Designing a minibinder against the fibronectin type-III domain of human LRIT1

The surface this binder covers is a patch of strands and neighbouring loops, with hydrophobic side chains bordered by several basic ones. It belongs to the fibronectin type-III domain of human leucine-rich repeat, immunoglobulin-like domain and transmembrane domain-containing protein 1 (LRIT1). All structures and binding effects here are computed, not measured.

Target sequence: MVRSVKVVGDTYHSVSLVWKAPQAKNTTAFSVLYAVFGQHSMRRVIVQPGKTRVTITGLLPKTKYVACVCVQGLVPRKEQCVIFSTNEV

Starting binder, a 67-residue minibinder with three helices: SSEELEEGELSLAEMEEFLRFIEAMLSSGEFSEGDESGRDAELREFMVNQRRGLRRKIKELRRKLAQ

The predicted pose of the binder on its target:
């Protein structure tokens, strides 16, 4: 179960997320779903097993996003989502 | 310069599954119980917007795949 999803760093074009996955097996991969707030185009990043951190790049500056982290193959719950804004250039 | 496996958009099957979860989440009242925090309200707004977009996109993709 993914919990404690947090933003730990951001720039004008990236965000770094961390989470906890107690009792996750060492073969468990994660999905990070994200979109610009107010837009419909969800994107997904697959995070390899053994990692509980990711840096998502290619983001728009000064833009509000929602990102959600869940076990690969599942869908996120509201507690697994964070709202953040990228920095201005 | 790292072993990143970035994927693009959701597949049709992923969209349909995510839509089902959004609809269940919104219908359950999970967001409605005395929420004055702003965060839950913003997430609800995001999920409502995603539901609308997913319904539209799924309908479009199914139409293109029909026949």
């Amino acid at each position: 179960m993914v919990r404690s999803v947090k933003v730990v760093g951001d720039t004008y074009h990236s965000v770094s997320l961390v989470w906890k996955a107690p009792q996750a097996k060492n073969t468990t991969a994660f999905s990070v779903l994200y979109a610009v707030f107010g837009q419909h185009s969800m994107r997904r990043v697959i995070v390899q097993p053994g990692k509980t951190r990711v840096t998502i790049t290619g983001l728009l500056p000064k833009t509000k996003y929602v990102a959600c982290v869940c076990v690969q193959g599942l869908v996120p719950r509201k507690e697994q989502c964070v709202i953040f804004s990228t920095n201005e250039v | 310069s790292s072993e990143e496996l970035e994927e693009g958009e959701l597949s049709l099957a992923e969209m349909e599954e995510f839509l089902r979860f959004i609809e269940a989440m919104l219908s359950s009242g999970e967001f409605s119980e005395g929420d004055e925090s702003g965060r839950d309200a913003e997430l609800r707004e995001f999920m409502v917007n995603q539901r609308r977009g997913l319904r539209r996109k799924i309908k479009e993709l199914r139409r293109k795949l029909a026949q």

Each variant is made from the running best, initially the starting design, and compared with it. Substituted residues belong to the binder, and the partners they touch belong to the target.

Variant 1. Problem: Glu45, in helix 3, rests against the target's Phe37. Suppose Glu45Leu were introduced. What would happen to binding? Solution: Probably little change, by the prediction. Leucine touches the same ring, so the hydrocarbon part of glutamate may already supply what this contact needs.

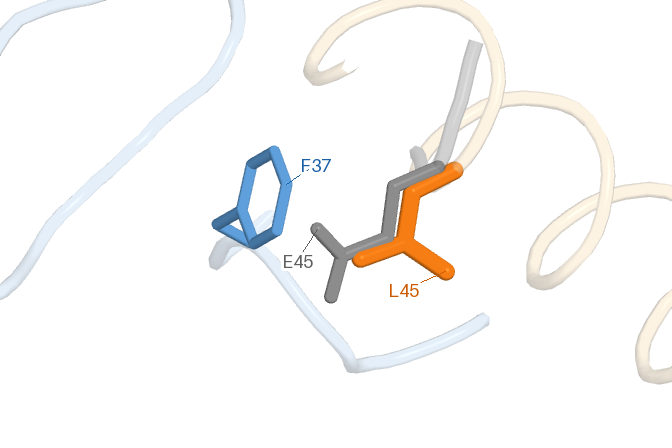
Glu45Leu beside target Phe37, with the old side chain gray, the new one orange and target residues blue. Dashes in these pictures mark polar contacts in a single prediction; the text goes by what most predictions agree on, which may be fewer bonds.

Variant 2. Problem: Met25, in helix 2, grazes Pro76, Arg77 and Lys78. In helix 3, Arg39 hydrogen-bonds to the backbone of Lys78 and Cys81, and Leu43 lies against Ile83. How does Met25Asp/Arg39Tyr/Leu43Trp fare against the running best? Solution: It is predicted to fare about equally. Asp25 has no lasting partner, Tyr39 keeps the backbone bonds and leans on Lys78 and Ile83, and Trp43 meets Lys78 and Cys81. Binder Glu30 loses its hold on Lys78. Gains and losses may cancel.

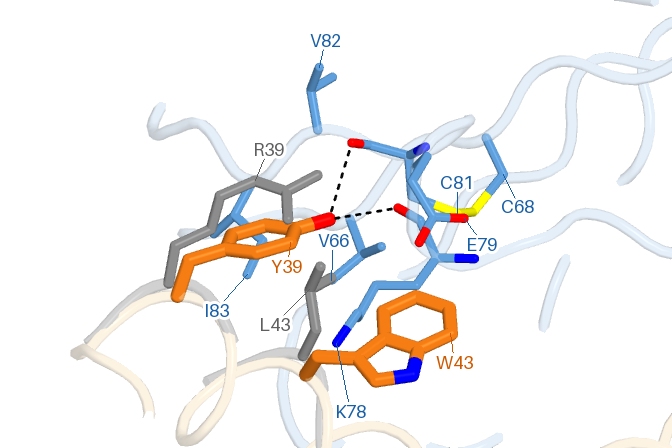
Arg39Tyr and Leu43Trp near target Lys78, Cys81 and Ile83.

Variant 3. Problem: Phe18, in helix 2, sits against Met42, Val75 and Pro76. Would Phe18Leu hurt how the binder sticks? Solution: No, the prediction shows no real effect. Leucine only brushes Met42, and binder Leu10 loses that partner too. The contacts do not explain why this costs so little.

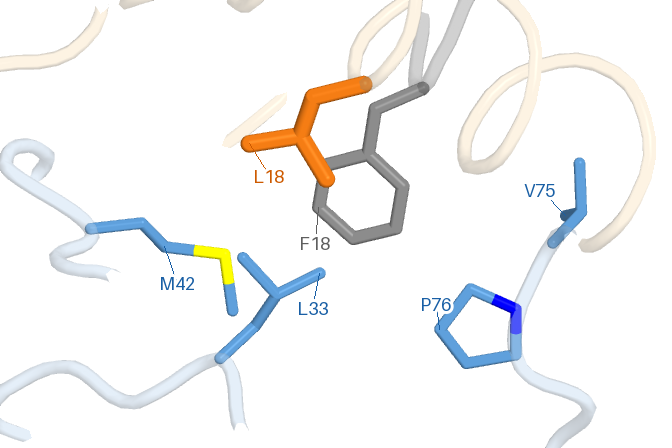
Phe18Leu among target Leu33, Met42, Val75 and Pro76.

Variant 4. Problem: Gln50, in helix 3, hydrogen-bonds to the Gln39 backbone and touches His40 and Met42. Would Gln50Tyr be a stronger or a weaker candidate? Solution: Weaker, the modelling suggests. Tyrosine touches all of these residues but bonds to the His40 backbone instead, while binder Glu42 leaves Phe37. A slim, flexible amide probably fits this loop better than a rigid ring.

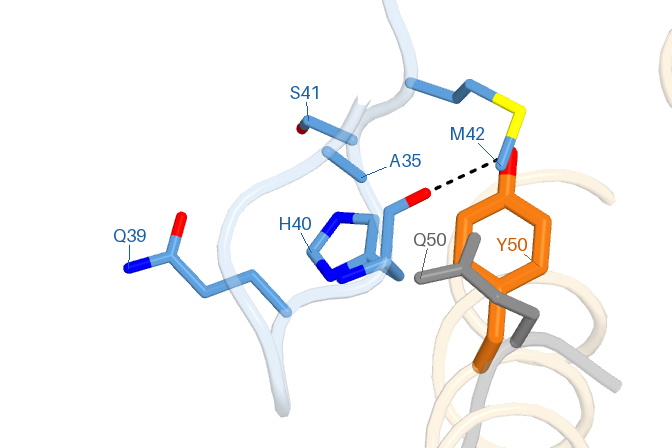
Gln50Tyr beside target Gln39, His40 and Met42.

Variant 5. Problem: Glu14, in helix 2, forms a salt bridge with Arg44. What does Glu14Thr do to binding? Solution: It strengthens predicted binding and becomes the running best. Threonine hardly reaches Arg44, and the pose shifts. Binder Glu17 leaves Val75 to take over the salt bridge, and binder Phe18 gains Leu33 and Arg44. Binder Gly8 loses its backbone bond to Arg44, and binder Leu10 leaves Met42. Giving up the original charge pair may let helix 2 settle better onto the strands.

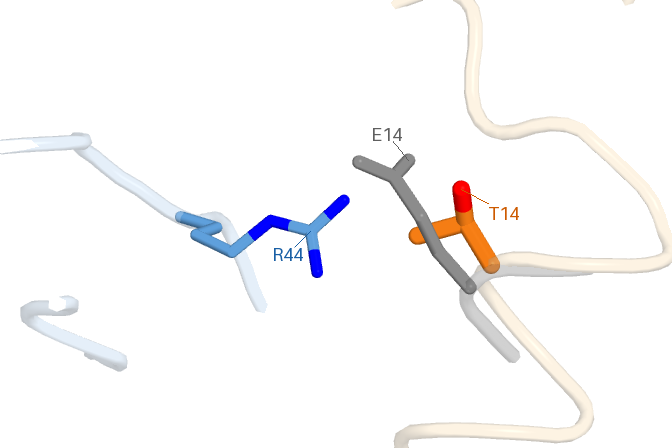
Glu14Thr near target Arg44, with the old binder laid onto the new pose.

Variant 6. Problem: Ser28, in helix 2, has no persistent target partner. Does Ser28Gln make this a weaker binder? Solution: Not weaker, just equivalent in the prediction. Glutamine skims Pro76 and Arg77, and binder Arg56 gains a hydrogen bond to His40. These peripheral contacts seem too marginal to matter.

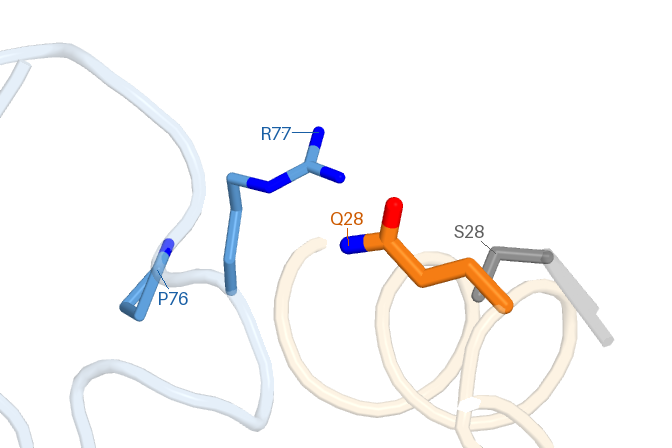
Ser28Gln near target Pro76 and Arg77.

Variant 7. Problem: Arg39 still bonds to the backbone of Lys78 and Cys81. Suppose Arg39Tyr were introduced alone. What would happen to binding? Solution: It is expected to weaken. Tyrosine keeps those bonds and reaches Ile83, but binder Glu42 and Leu43 both lose Ile83, with Leu43 gaining Lys78. In this setting, the ring may displace useful neighbouring contacts.

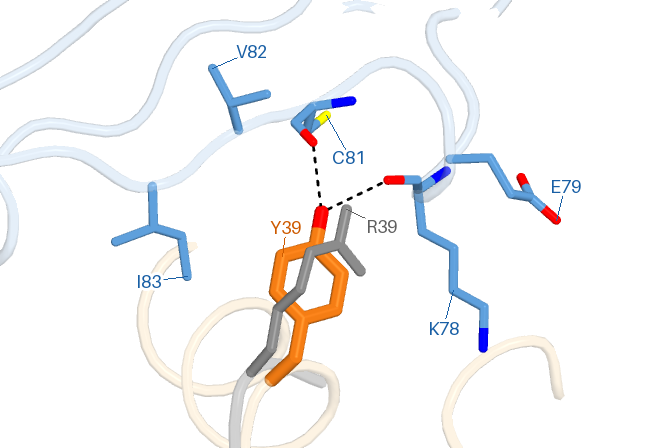
Arg39Tyr beside target Lys78, Cys81 and Ile83.

Variant 8. Problem: In helix 2, Phe18 now lies across Leu33, Met42, Arg43 and Arg44, Ile22 touches Met42, and Ser28 has no steady partner. How does Phe18Asn/Ile22Val/Ser28Gln fare against the running best? Solution: It fares worse in the prediction. Asn18 touches Met42 and hydrogen-bonds to its backbone and to Arg44, but leaves Leu33 and Arg43. Val22 scarcely reaches Met42, and Gln28 finds no partner. Lost hydrophobic cover is a plausible cause, though this variant cannot apportion the blame.

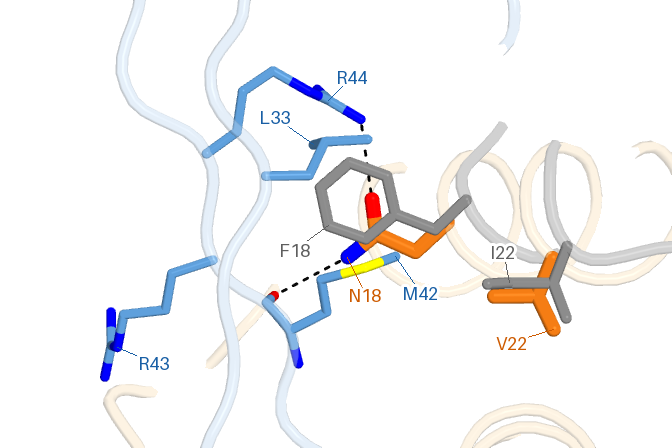
Phe18Asn and Ile22Val by target Leu33, Met42, Arg43 and Arg44.

Variant 9. Problem: Phe21, in helix 2, contacts Leu33, Val75 and Pro76. Would Phe21Ile hurt how the binder sticks? Solution: No, it is predicted to help, and it joins Thr14 in the running best. Isoleucine retains only Leu33. A compact hydrophobic side chain may sit more comfortably here, but the contacts alone do not account for the gain.

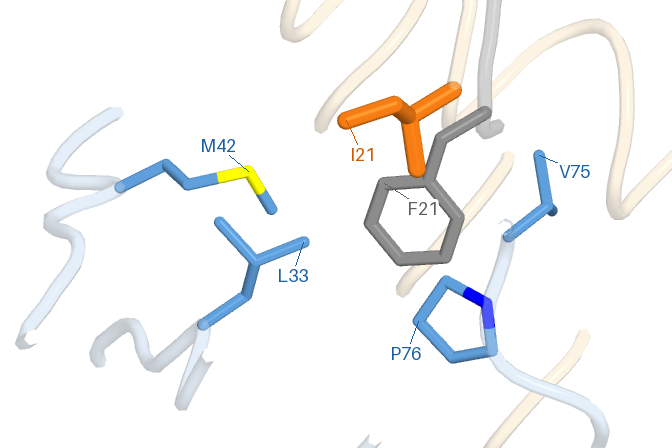
Phe21Ile near target Leu33, Val75 and Pro76.

Variant 10. Problem: Asn49, in helix 3, makes a hydrogen bond through its backbone to His40. Would Asn49Asp be a stronger or a weaker candidate? Solution: Neither; it is modelled as equivalent. The similarly sized aspartate rests on Gly38 and the His40 bond disappears, suggesting that this bond is dispensable.

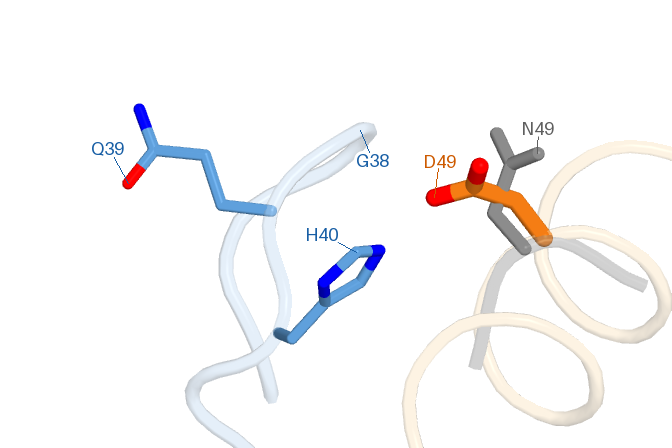
Asn49Asp beside target Gly38, Gln39 and His40.

Variant 11. Problem: Phe18 still covers Leu33, Met42, Arg43 and Arg44. What does Phe18Asn alone do to binding? Solution: It weakens predicted binding. Asparagine keeps only Met42, touching it and bonding to its backbone, while binder Phe46 and Gln50 both lose that residue. A small polar group probably cannot sustain the hydrophobic cluster around the methionine.

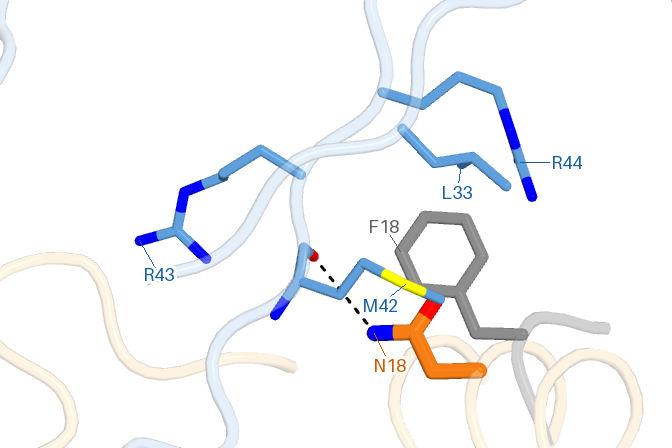
Phe18Asn among target Leu33, Met42, Arg43 and Arg44.

Variant 12. Problem: Glu30, in the loop after helix 2, touches Arg77 and Lys78, hydrogen-bonds with Lys78 and sits near the like-charged Glu79. Does Glu30Lys make this a weaker binder? Solution: Not weaker, just equivalent, as computed. Lysine keeps only the bond from its own backbone to Lys78. Relief from Glu79 may offset the lost contacts, or the side chain may matter little.

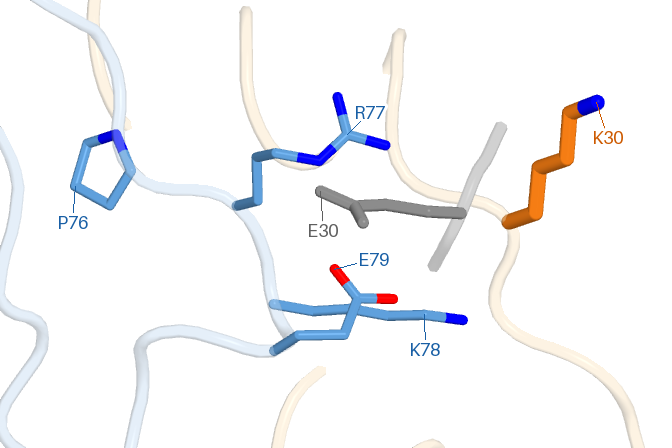
Glu30Lys near target Arg77, Lys78 and Glu79.

Variant 13. Problem: Glu4, in helix 1, makes glancing contact with Val45. Suppose Glu4Asp were introduced. What would happen to binding? Solution: Little change is expected. The shorter acid has no steady partner, consistent with a position on the fringe of the interface.

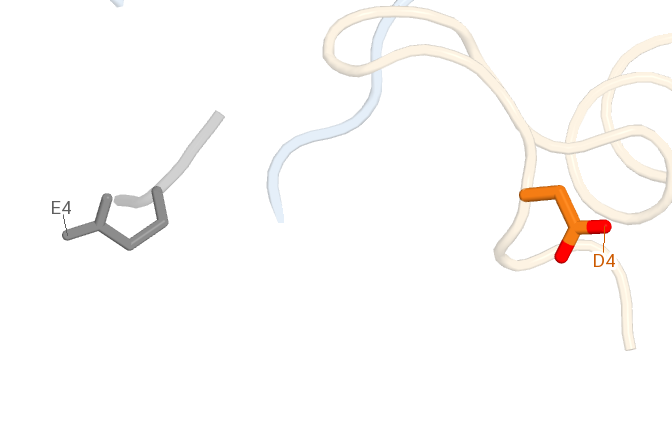
Glu4Asp, with the old binder laid onto the new pose and no target residue close enough to draw.

Variant 14. Problem: Met15 and Ser28, in helix 2, lack steady partners, while the Asn49 backbone bonds to His40. How does Met15Gln/Ser28Gln/Asn49Asp fare against the running best? Solution: It is predicted to fare better, and all three substitutions are carried forward. Gln15 hydrogen-bonds to His40, Gln28 bonds to the Pro76 backbone, and Asp49 brushes Gly38. Binder Gln50 gains a bond to the Val36 backbone, and binder Leu54 and Lys57 close on His40, although binder Glu45 leaves Phe37 and binder Phe46 leaves Met42. Ser28Gln and Asn49Asp were each neutral alone, which hints at Gln15 or a joint effect, but Met15Gln has not been isolated.

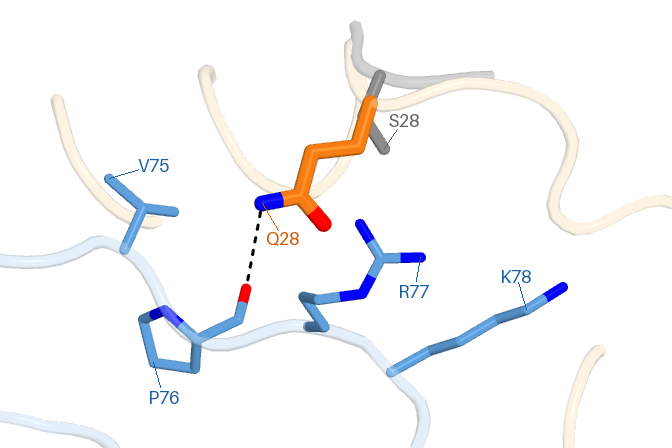
Ser28Gln beside target Val75, Pro76, Arg77 and Lys78.

Variant 15. Problem: Leu43, in helix 3, nestles against Val66, Cys81 and Ile83. Would Leu43Tyr hurt how the binder sticks? Solution: Yes, it is predicted to hurt. Tyrosine keeps those partners, adds Lys78 and bonds to the Cys81 backbone, so the contacts do not explain the loss. Burying a hydroxyl may be costly; bulk alone is a less convincing reason, since the variant containing Trp43 held steady.

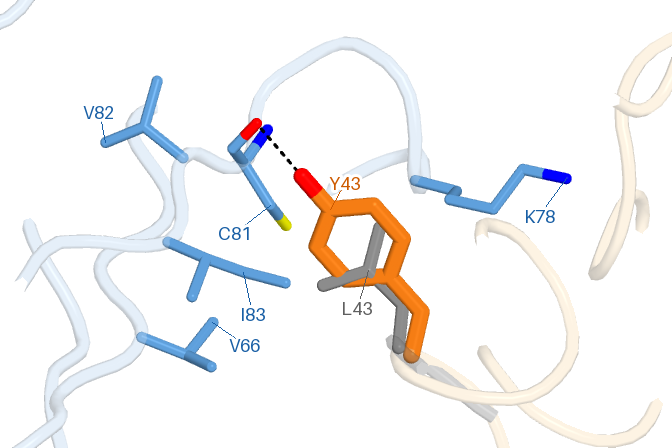
Leu43Tyr among target Val66, Lys78, Cys81 and Ile83.

Variant 16. Problem: Ser2, near the binder's N-terminus, has no steady partner. Phe18 spans Leu33 and Met42 through Arg44, and Leu43 meets Val66, Cys81 and Ile83. Would Ser2Asn/Phe18Asn/Leu43Tyr be a stronger or a weaker candidate? Solution: Far weaker, by the prediction. Asn2 stays unengaged, Asn18 touches only Met42, and Tyr43 keeps leucine's partners while bonding to the Cys81 backbone. Binder Gln50 loses Met42, and binder Leu54 and Lys57 lose His40. Phe18Asn and Leu43Tyr each did harm alone, so either or both may be responsible.

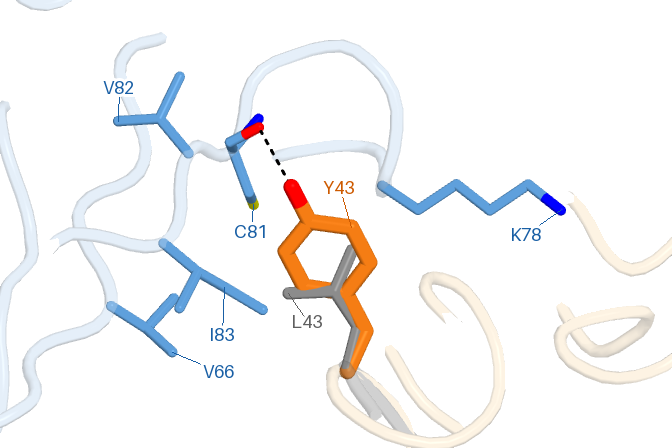
Leu43Tyr beside target Val66, Cys81 and Ile83.

Variant 17. Problem: In the running best, Arg39 now only grazes Ile83. What does Arg39Tyr do to binding here? Solution: Nothing notable; predicted binding holds steady. Tyrosine bonds to the backbone of Lys78 and Cys81 and leans on Lys78 and Ile83. Unlike in variant 7, its neighbours keep Ile83, which may be why it is tolerated, though the added contacts bring no clear benefit.

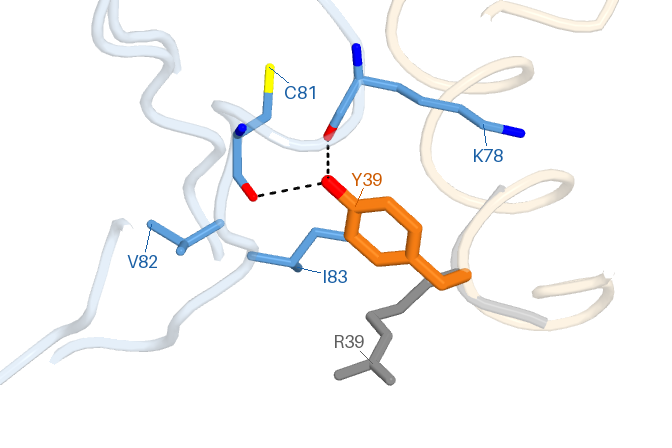
Arg39Tyr near target Lys78, Cys81 and Ile83.

Variant 18. Problem: Phe18 continues to span Leu33, Met42, Arg43 and Arg44. Does Phe18Asn make the present running best a weaker binder? Solution: Yes, a much weaker one in the prediction. Asparagine touches only Met42. Binder Glu17 loses its salt bridge to Arg44, and binder Gln50 gains His40 but loses Met42 and the Val36 backbone. The ring appears to support contacts on both helices.

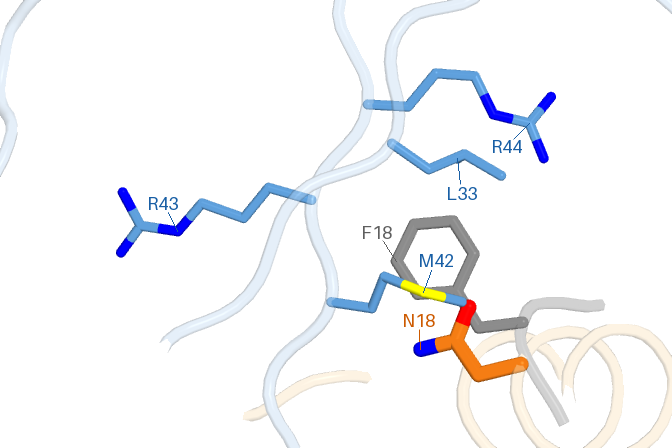
Phe18Asn facing target Leu33, Met42, Arg43 and Arg44.

The overall best is variant 14, which carries Glu14Thr/Met15Gln/Phe21Ile/Ser28Gln/Asn49Asp. It is predicted to bind far better than the start, with a confidently modelled interface.

Final sequence: SSEELEEGELSLATQEEFLRIIEAMLSQGEFSEGDESGRDAELREFMVDQRRGLRRKIKELRRKLAQ

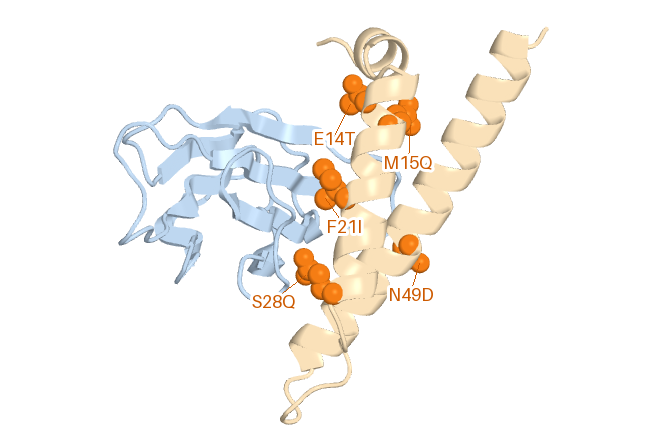
The final complex, with the target pale blue, the binder pale orange and side chains that differ from the start as orange spheres.

For this target, the predictions favor hydrophobic cover from two binder helices. On helix 2, Phe18 spans target Leu33, Met42, Arg43 and Arg44, flanked by a compact Ile21 on Leu33 and Ile22 on Met42. Leucine was tolerated at position 18, but tested only in the earlier pose. On helix 3, Leu43 covers target Val66, Cys81 and Ile83, and Phe46 covers Ala35, Phe37 and Val66.

Around this core, the favored design pairs binder acids with target bases: Glu17 with Arg44, Asp40 with Lys78 and Glu42 with Lys64, though none of these acids was varied. Binder glutamines supply hydrogen bonds, from position 15 to His40, 28 to the Pro76 backbone, and 50 to the Val36 and Gln39 backbone. Binder positions 4, 30, 45 and 49 tolerate the changes tried.

The predictions argue against asparagine at binder position 18 and tyrosine at 43 or 50, and tyrosine at 39 is neutral at best. They also prefer threonine to glutamate at 14 and isoleucine to phenylalanine at 21, where a smaller side chain does better despite touching less of the target.